# Fitting a minibinder to a cyanobacterial secretion-domain protein

A phenylalanine sits in a long loop rich in glycine and aspartate, next to a stretch of β-sheet that carries arginines. This patch belongs to our target, a type I secretion C-terminal target domain-containing protein from Cyanophyceae.

Target sequence: MTVSTNSTTLTLIGSNDRDTLIGTSGHDIIIGGLGGDTLTGGAGFDQFVYESFSDRTDKITDFNPDEDMVVLTDVFAEIGYQGIDPIADGYLQFVQTGSDARVQIDPDGVDGFHAFRTMAILENVTIESLSVGSNVIV

The binder is a helical miniprotein of 77 residues.

Starting sequence: SEELSPEEEELLEDVSEQEVKSMLRKIQRQVRKMGGGEEAAAAVLAEVLRENFDSPEQARAFVKKYARRIEEAIAAA

Structure prediction before any mutation:
């Protein structure tokens, strides 16, 4: 449980266990860490930051495509991806599962042996609302 | 029968259907790249299981649950 601060950015950092992190009405930075976490940003422009491919799989309960971001920059640096279009290159995809969107990464690309694995489940989000460079940052 | 035990089901609870499809596509693609055949299929399957699962128990549960679809992916290669 993290206490809200007035209109300032709050940073919430989870443990290596399954956590529940709840942001404020401010602009929060939420780092779940290892383990499948349940993350709620609250109102405001929130950033859900993934530091490693191993930080999967989180459920983000209230992701707002118009305000919030999934930040994958460190993950793509870790896997060594240096291209400009990770979706076209086969490293990133968005998959619609019922009402939820799954943000998935293949860490070694189409010619490797690793499959796509889910980093985040964005509850009640359509994949058409997701855009690299807007609300998904690589 | 191909019914999994409760313990086996738990090992696979975090693997979504879309992730299964992704693994099957990897198997098909890699078998095709190696020219097919039983040796290629076995090598590819071993590598896909090694790369995608944390334990041999999880990998065995996957193969048990999806044996037919794995065989279909290999045959389609």
């Amino acid at each position: 449980m993290t206490v809200s601060t007035n209109s300032t950015t709050l940073t919430l950092i989870g443990s290596n266990d399954r956590d529940t992190l709840i942001g404020t009405s401010g602009h929060d930075i939420i780092i779940g860490g290892l383990g499948g976490d349940t993350l709620t940003g609250g109102a405001g422009f929130d950033q859900f930051v993934y530091e490693s491919f191993s930080d999967r799989t989180d459920k983000i309960t209230d992701f707002n495509p118009d305000e919030d971001m999934v930040v994958l920059t460190d993950v793509f640096a870790e896997i060594g991806y240096q291209g400009i279009d990770p979706i076209a290159d086969g490293y990133l995809q968005f998959v619609q599962t019922g009402s939820d969107a799954r943000v998935q990464i293949d860490p070694d690309g189409v010619d490797g042996f690793h499959a796509f694995r889910t980093m985040a489940i964005l509850e009640n989000v359509t994949i058409e609302s997701l855009s690299v460079g807007s609300n998904v940052i690589v | 029968s191909e019914e999994l035990s409760p313990e086996e089901e738990e090992l696979l609870e975090d693997v979504s259907e879309q992730e299964v499809k992704s693994m099957l596509r990897k198997i098909q693609r890699q078998v095709r790249k190696m020219g097919g055949g039983e040796e290629a299929a076995a090598a590819v399957l071993a590598e896909v299981l090694r790369e995608n699962f944390d334990s041999p128990e999880q990998a065995r549960a996957f193969v048990k649950k999806y044996a037919r679809r794995i065989e279909e992916a290999i045959a389609a290669a």

Every structure and binding outcome here is computed, and none is measured. Each variant is built on the best design so far, the parent sequence, and compared with it. Mutations are always in the binder. At the outset, the binder has no reliably placed pose on the target.

## 1. Ser16 to Trp, Met23 to Gln, Val48 to Phe

If the binder takes on these mutations, its engagement with the target is predicted to be impaired. They put aromatic rings in the loop before helix 2 and in helix 3, and an amide in helix 2. Neither parent nor variant docks convincingly, so contacts cannot explain the drop.

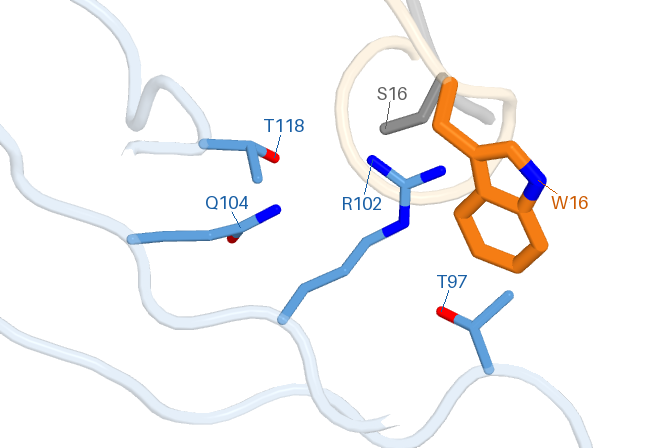
Ser16 to Trp near target Thr97, Arg102, Gln104 and Thr118, with the old side chain gray, the new one orange and target residues blue, as in all close-ups. Dashes in these pictures mark polar contacts in a single prediction; the description keeps to bonds found in a majority of the models.

## 2. Ser22 to Leu, Lys26 to Trp

The prediction for this pair is reduced binding. Helix 2 trades a hydroxyl and a positive charge for hydrophobic bulk, and its placement remains uncertain.

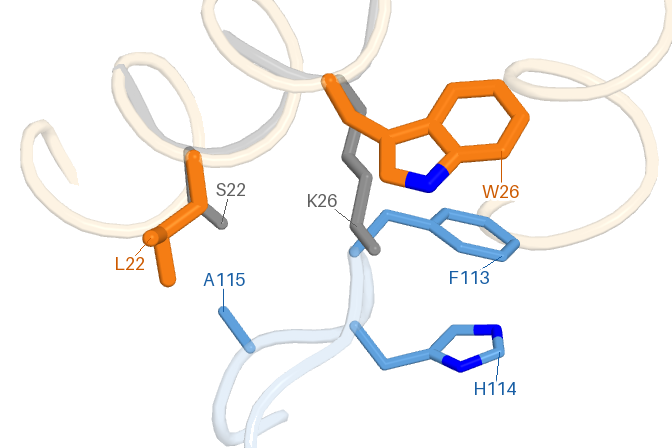
Lys26 to Trp and Ser22 to Leu with target Phe113, His114 and Ala115, the old binder overlaid on the new pose.

## 3. Ser22 to Ala, Lys26 to Met, Gln30 to Met

Modelling these mutations suggests essentially unchanged binding. Successive turns of helix 2 become nonpolar, this time without rings, but no dependable pose emerges. We keep the starting sequence.

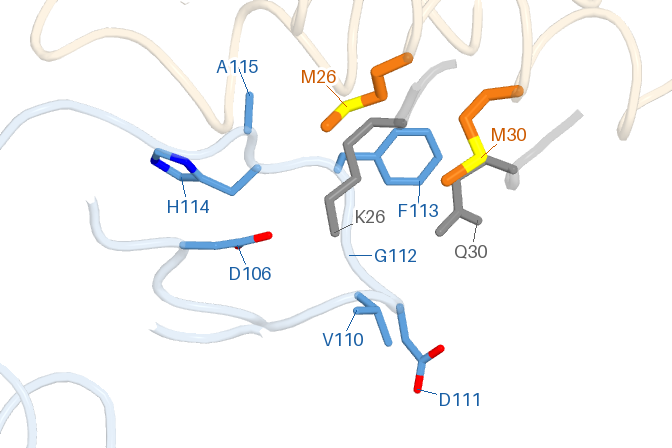
Lys26 to Met and Gln30 to Met with target Asp106 and Val110 through Ala115.

## 4. Ser22 to Leu, Val44 to Lys

Against the parent sequence, this variant ranks lower for predicted binding. Leucine returns to helix 2, while a small branched residue in helix 3 becomes long and charged. With no trustworthy interface, the cause stays open.

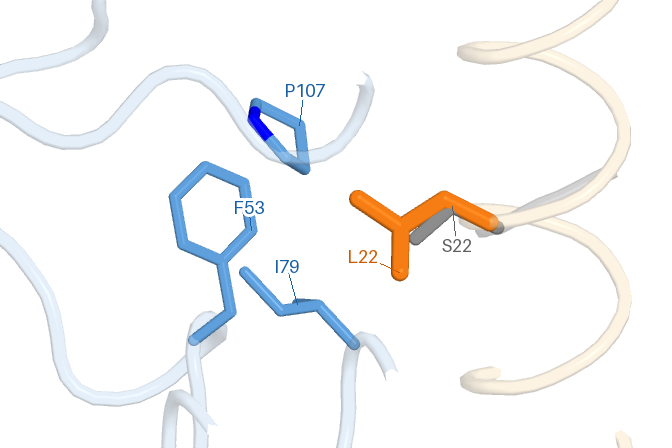
Ser22 to Leu with target Phe53, Ile79 and Pro107, the old binder overlaid on the new pose.

## 5. Gln18 to Arg, Arg29 to Lys, Glu51 to Tyr

This variant is expected to be a worse binder than its parent. Helix 2 gains a positive charge and helix 3 exchanges an acid for a ring, but the docking is again too uncertain to interpret.

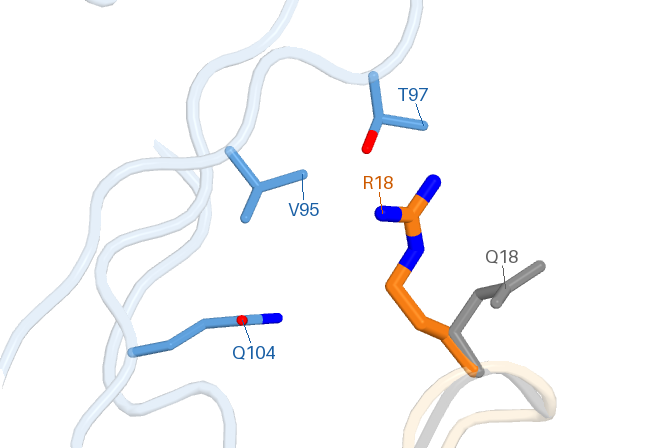
Gln18 to Arg with target Val95, Thr97 and Gln104, the old binder overlaid on the new pose.

## 6. Ser16 to Ala, Gln30 to Asn, Val48 to Glu

With these mutations, modelled engagement is impaired. The loop loses a hydroxyl, an amide in helix 2 shortens, and a hydrophobic position in helix 3 turns acidic. There are still no reliable contacts to read.

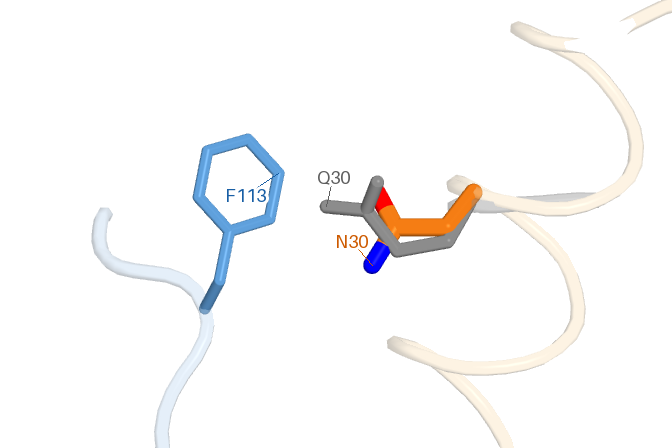
Gln30 to Asn with target Phe113, the old binder overlaid on the new pose.

## 7. Val15 to Asp, Lys26 to Arg, Glu51 to Gln

The predicted call is little change in binding, although a readable pose now appears. Binder Arg26 forms a salt bridge with target Asp106 and hydrogen bonds to the backbone of Gly109, Val110, Gly112 and His114. A long basic side chain suits this loop, whose acid and backbone carbonyls can accept its donors.

Binder Gln51 lies against target Phe113 and His114 and hydrogen bonds to the latter, while binder Asp15 finds no lasting partner. The variant is not carried forward.

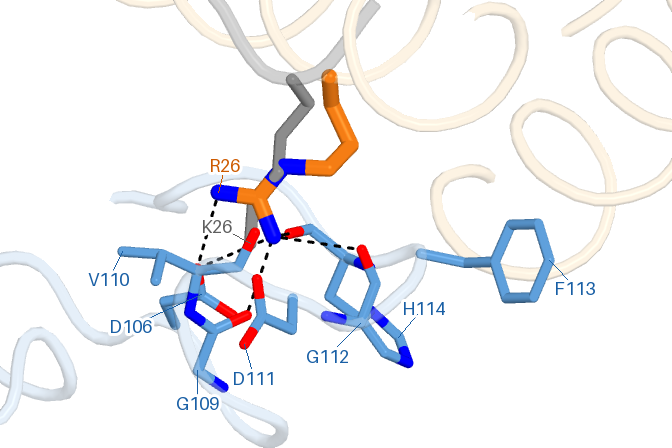
Lys26 to Arg with target Asp106 and Gly109 through His114.

## 8. Ser22 to Ala, Val48 to Phe, Asn52 to Val

The calculation suggests poorer binding for this set. Helix 2 loses a hydroxyl, and helix 3 gains a ring and loses an amide. Like its parent, the variant has no settled pose to explain the result.

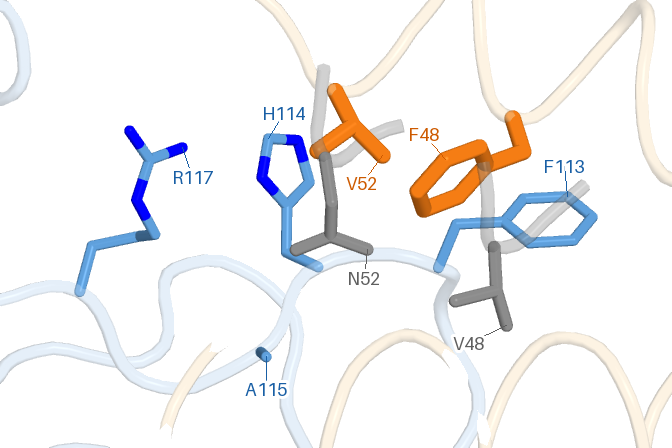
Asn52 to Val and Val48 to Phe with target Phe113, His114, Ala115 and Arg117.

## 9. Ser16 to Asp, Glu47 to Gln

Compared with the parent sequence, this variant ranks far higher for predicted binding, and it docks in a defined pose. From the loop before helix 2, binder Asp16 makes a salt bridge with target Arg102 and a hydrogen bond to Thr118. On helix 3, binder Gln47 rests against target Phe113.

Plausibly, the new acid suits the basic strands, while removing an acid eases the approach to the aspartate-rich loop. The mutations arrive together, so they share the credit, and both enter the new parent sequence.

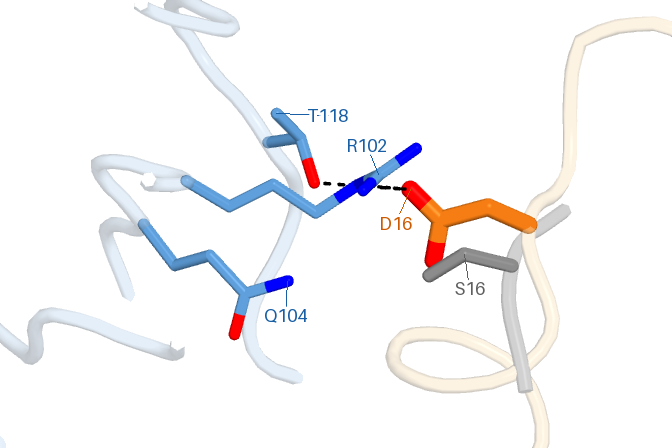
Ser16 to Asp with target Arg102, Gln104 and Thr118.

## 10. Glu19 to Met, Lys33 to Met

This variant is predicted to be a worse binder than its parent. On helix 2, binder Glu19 pairs with target Arg117 and hydrogen bonds to the Thr118 backbone, while binder Lys33 pairs with target Asp111. Met19 keeps only the packing against Arg117, and Met33 merely grazes Asp111.

Binder Asp16 also loses its hydrogen bond, and binder Gln18 and Met23 lose some packing. Methionine seems to supply the length but not the charge these places favor.

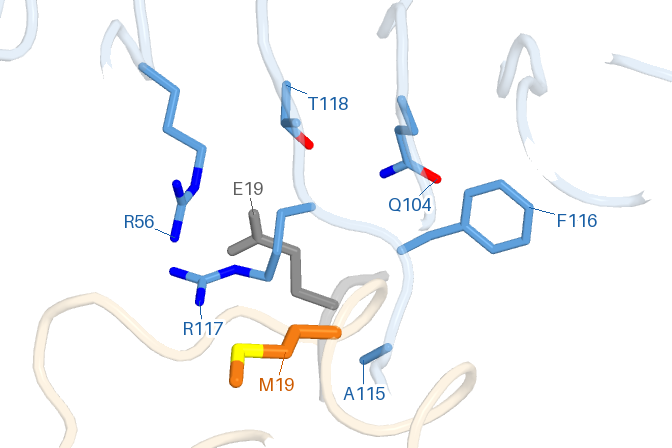
Glu19 to Met with target Arg56, Gln104 and Ala115 through Thr118.

## 11. Gln18 to Glu, Gln47 to Lys, Glu51 to Arg

If the binder takes these on, its engagement is predicted to be enhanced. In the parent, binder Glu51 sits close to target Asp108, acid against acid. Arg51 turns that repulsion into a salt bridge while keeping the packing on target Phe113 and His114.

Binder Lys47 lies against target Phe113 as the glutamine did. Binder Glu18 still touches target Val95 but shifts from Thr97 to Arg102. The charge reversal is the most attractive explanation, though it is not isolated. All three mutations join the parent sequence.

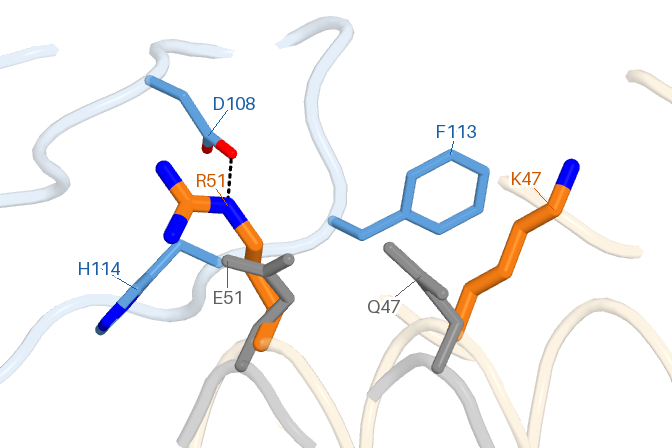
Glu51 to Arg and Gln47 to Lys with target Asp108, Phe113 and His114.

## 12. Asp16 to Gly, Glu19 to Gln, Val48 to Phe

The prediction here is sharply reduced binding, and the defined pose is lost. Binder Asp16 and Glu19 give up their charges, and with them the means to pair with target Arg102 and Arg117. Meanwhile, a ring replaces the compact binder Val48 against target Phe113. Either lost electrostatics or crowding could be responsible.

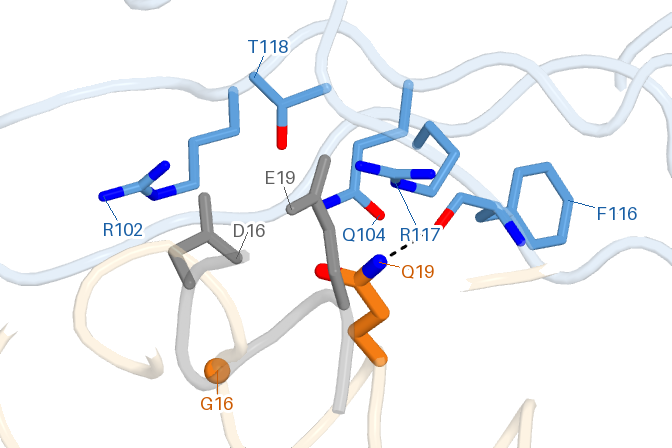
Glu19 to Gln and Asp16 to Gly with target Arg102, Gln104 and Phe116 through Thr118.

## 13. Glu18 to Gln, Lys33 to Ser, Val44 to Tyr

Modelling suggests much poorer binding. Binder Gln18 keeps target Val95 but leaves Arg102, and binder Ser33 has no steady contact where the lysine paired with target Asp111. Binder Tyr44 touches target Phe113 just as the valine did, and binder Lys26 gains packing on target His114. The lost salt bridge probably contributes, but these modest changes do not fully explain so large a fall.

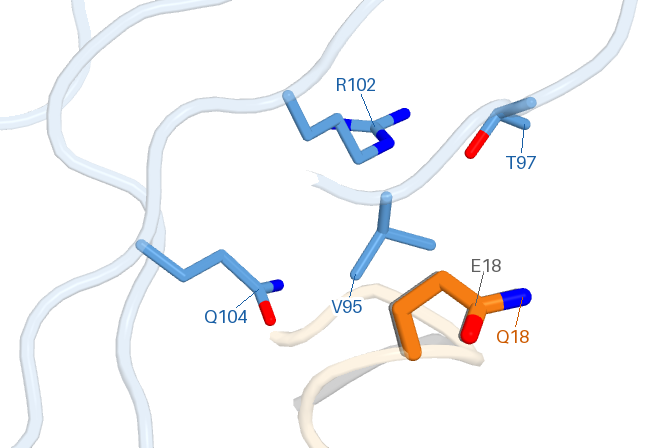
Glu18 to Gln with target Val95, Thr97, Arg102 and Gln104.

## 14. Asp14 to Asn, Glu18 to Ala, Asn52 to Leu

This variant ranks far below the parent sequence for predicted binding and no longer docks reliably. In the parent, binder Asn52 on helix 3 hydrogen bonds to target His114 and to the backbone of Phe113 and Ala115. A leucine side chain can make none of those bonds, which makes it a strong suspect.

However, the variant also gives up the salt bridge from binder Asp14 to target Arg18, and the packing of binder Glu18 on target Val95 and Arg102.

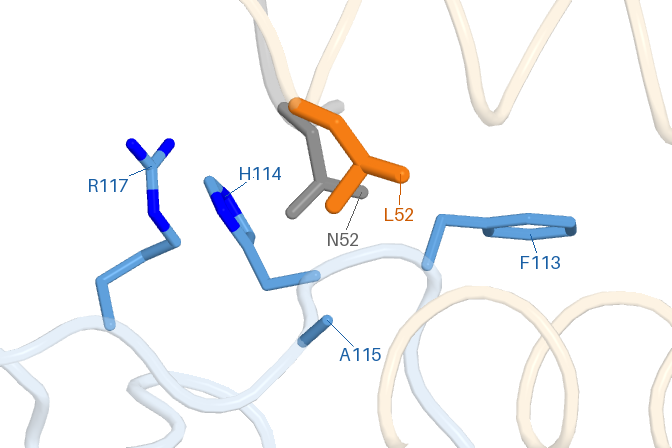
Asn52 to Leu with target Phe113, His114, Ala115 and Arg117.

## 15. Glu19 to Ile, Met23 to Leu, Arg51 to Lys

We get a much worse predicted binder than the parent. Binder Ile19 still touches target Arg117, but the salt bridge and the bond to the Thr118 backbone are gone. Binder Leu23 keeps target Ala115 and loses Arg117, and binder Asp16 lets go of target Thr118.

Binder Lys51 retains its charge and packing, yet neither pairs with target Asp108 nor keeps the backbone hydrogen bond to His114. Arginine's reach may matter here, although several losses coincide.

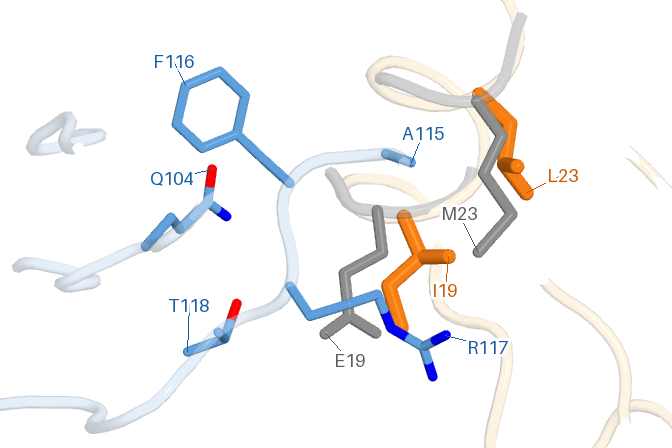
Glu19 to Ile and Met23 to Leu with target Gln104 and Ala115 through Thr118.

## 16. Asp16 to Glu, Ser22 to Val, Lys33 to Gln

With these mutations, modelled engagement is severely impaired and the pose becomes uncertain. In the parent, binder Ser22 sits against target Phe116 and hydrogen bonds to its backbone. Valine is bulkier and lacks the hydroxyl. Binder Gln33 cannot form the salt bridge with target Asp111, and binder Glu16 lengthens the acid facing target Arg102. Each change looks mild, and their effects cannot be separated.

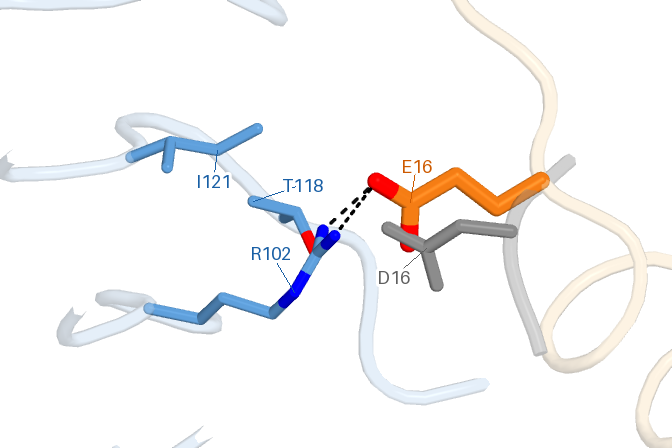
Asp16 to Glu with target Arg102, Thr118 and Ile121.

## 17. Lys33 to Arg, Val44 to Phe, Val48 to Phe

The predicted call is reduced binding. Binder Arg33 keeps the salt bridge with target Asp111 and adds packing there, as does binder Gln30. Binder Phe44 still meets target Phe113, but binder Phe48 only brushes it and Ala115.

Binder Lys26 and Gln30 both lose their packing on Phe113, and binder Arg51 loses its salt bridge with target Asp108. The added rings may disturb how the loop seats between the helices.

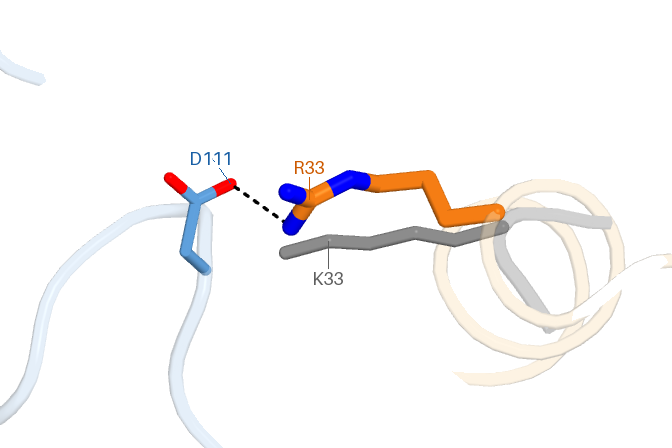
Lys33 to Arg with target Asp111.

## 18. Asp16 to Asn, Glu18 to Ser

The calculation suggests about the same binding. Binder Asn16 only packs against target Arg102, giving up the salt bridge and the bond to Thr118. Binder Ser18 leaves Arg102, keeps target Val95 and gains a hydrogen bond to Gln104, which may compensate. Neither acid appears indispensable in this setting, but the parent sequence stays.

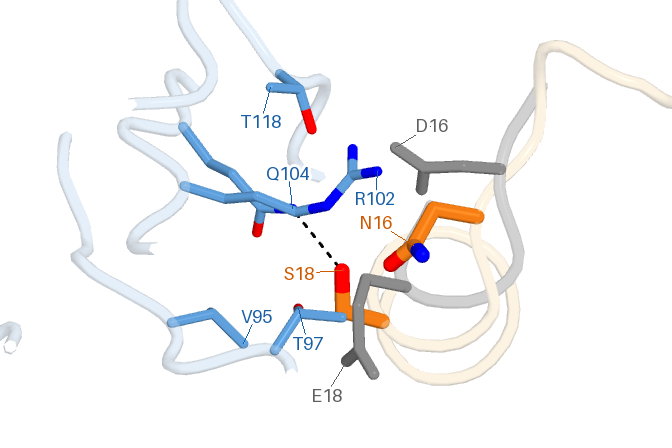
Glu18 to Ser and Asp16 to Asn with target Val95, Thr97, Arg102, Gln104 and Thr118.

## 19. Met23 to Phe, Val48 to Met, Gln58 to Lys

Against the parent sequence, this variant ranks higher for predicted binding. Binder Phe23 packs on target Ala115, without the methionine's contact with Arg117. Binder Met48 keeps the contact with target Phe113, perhaps adapting to the ring more easily than a phenylalanine does. Binder Asp14 gains a salt bridge and a backbone hydrogen bond with target Arg117.

There are costs. On helix 4, binder Lys58 brings a like charge near Arg117, where the glutamine made no steady contact. Binder Lys26 loses its packing on Phe113, and binder Arg51 and Asn52 lose backbone hydrogen bonds. The contacts only partly explain the gain, and all three mutations are kept.

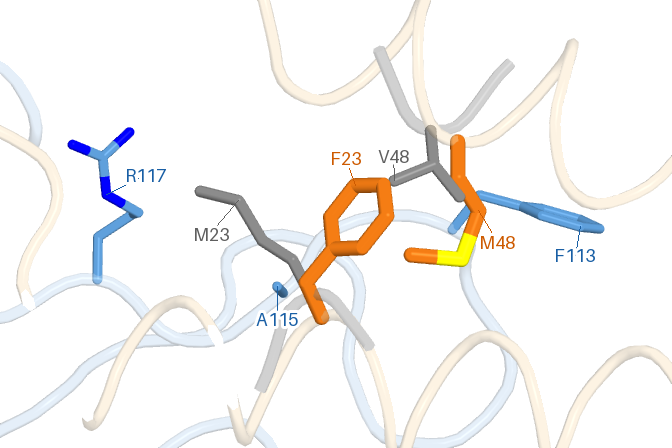
Met23 to Phe and Val48 to Met with target Phe113, Ala115 and Arg117.

## What the target wants

Variant 19 is the best design, with a confidently modelled interface and far better predicted binding than the start. It carries Ser16 to Asp, Gln18 to Glu, Met23 to Phe, Glu47 to Lys, Val48 to Met, Glu51 to Arg and Gln58 to Lys.

Final sequence: SEELSPEEEELLEDVDEEEVKSFLRKIQRQVRKMGGGEEAAAAVLAKMLRRNFDSPEKARAFVKKYARRIEEAIAAA

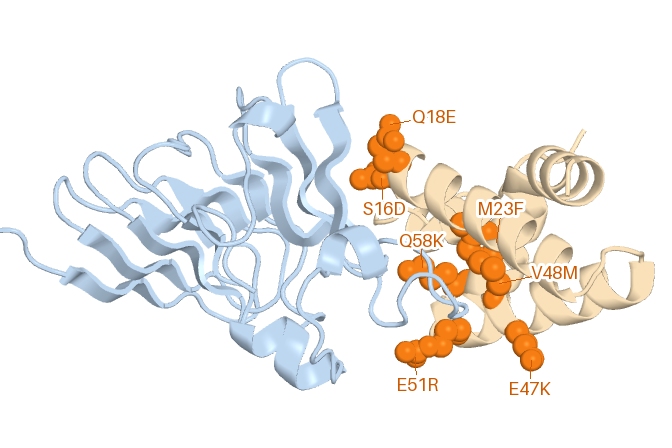
The whole final complex, with the target pale blue, the binder pale orange and side chains that differ from the start as orange spheres.

The predictions favor a binder that matches the site's divided charge, though no position was tested alone. Facing the basic strands, they favor acids: binder Glu19 and Asp14 for target Arg117, and binder Asp16 for Arg102. Positions 16 and 18 also tolerate a pair of small, neutral polar residues. Facing the acidic loop, they favor long basic side chains: binder Lys26 for target Asp106, Arg29 and Lys33 for Asp111, and Arg51 for Asp108.

Around target Phe113, the models favor flexible side chains such as binder Gln30, Lys47 and Met48, with binder Phe23 on nearby Ala115. Small polar residues, binder Ser22 and Asn52, hydrogen bond to the target's backbone.

The predictions argue against an acid at binder position 51, removing the charge at 19 or 33, and larger hydrophobic residues at 22 or 52. Every variant with an aromatic ring at 44 or 48 also ranks below its parent.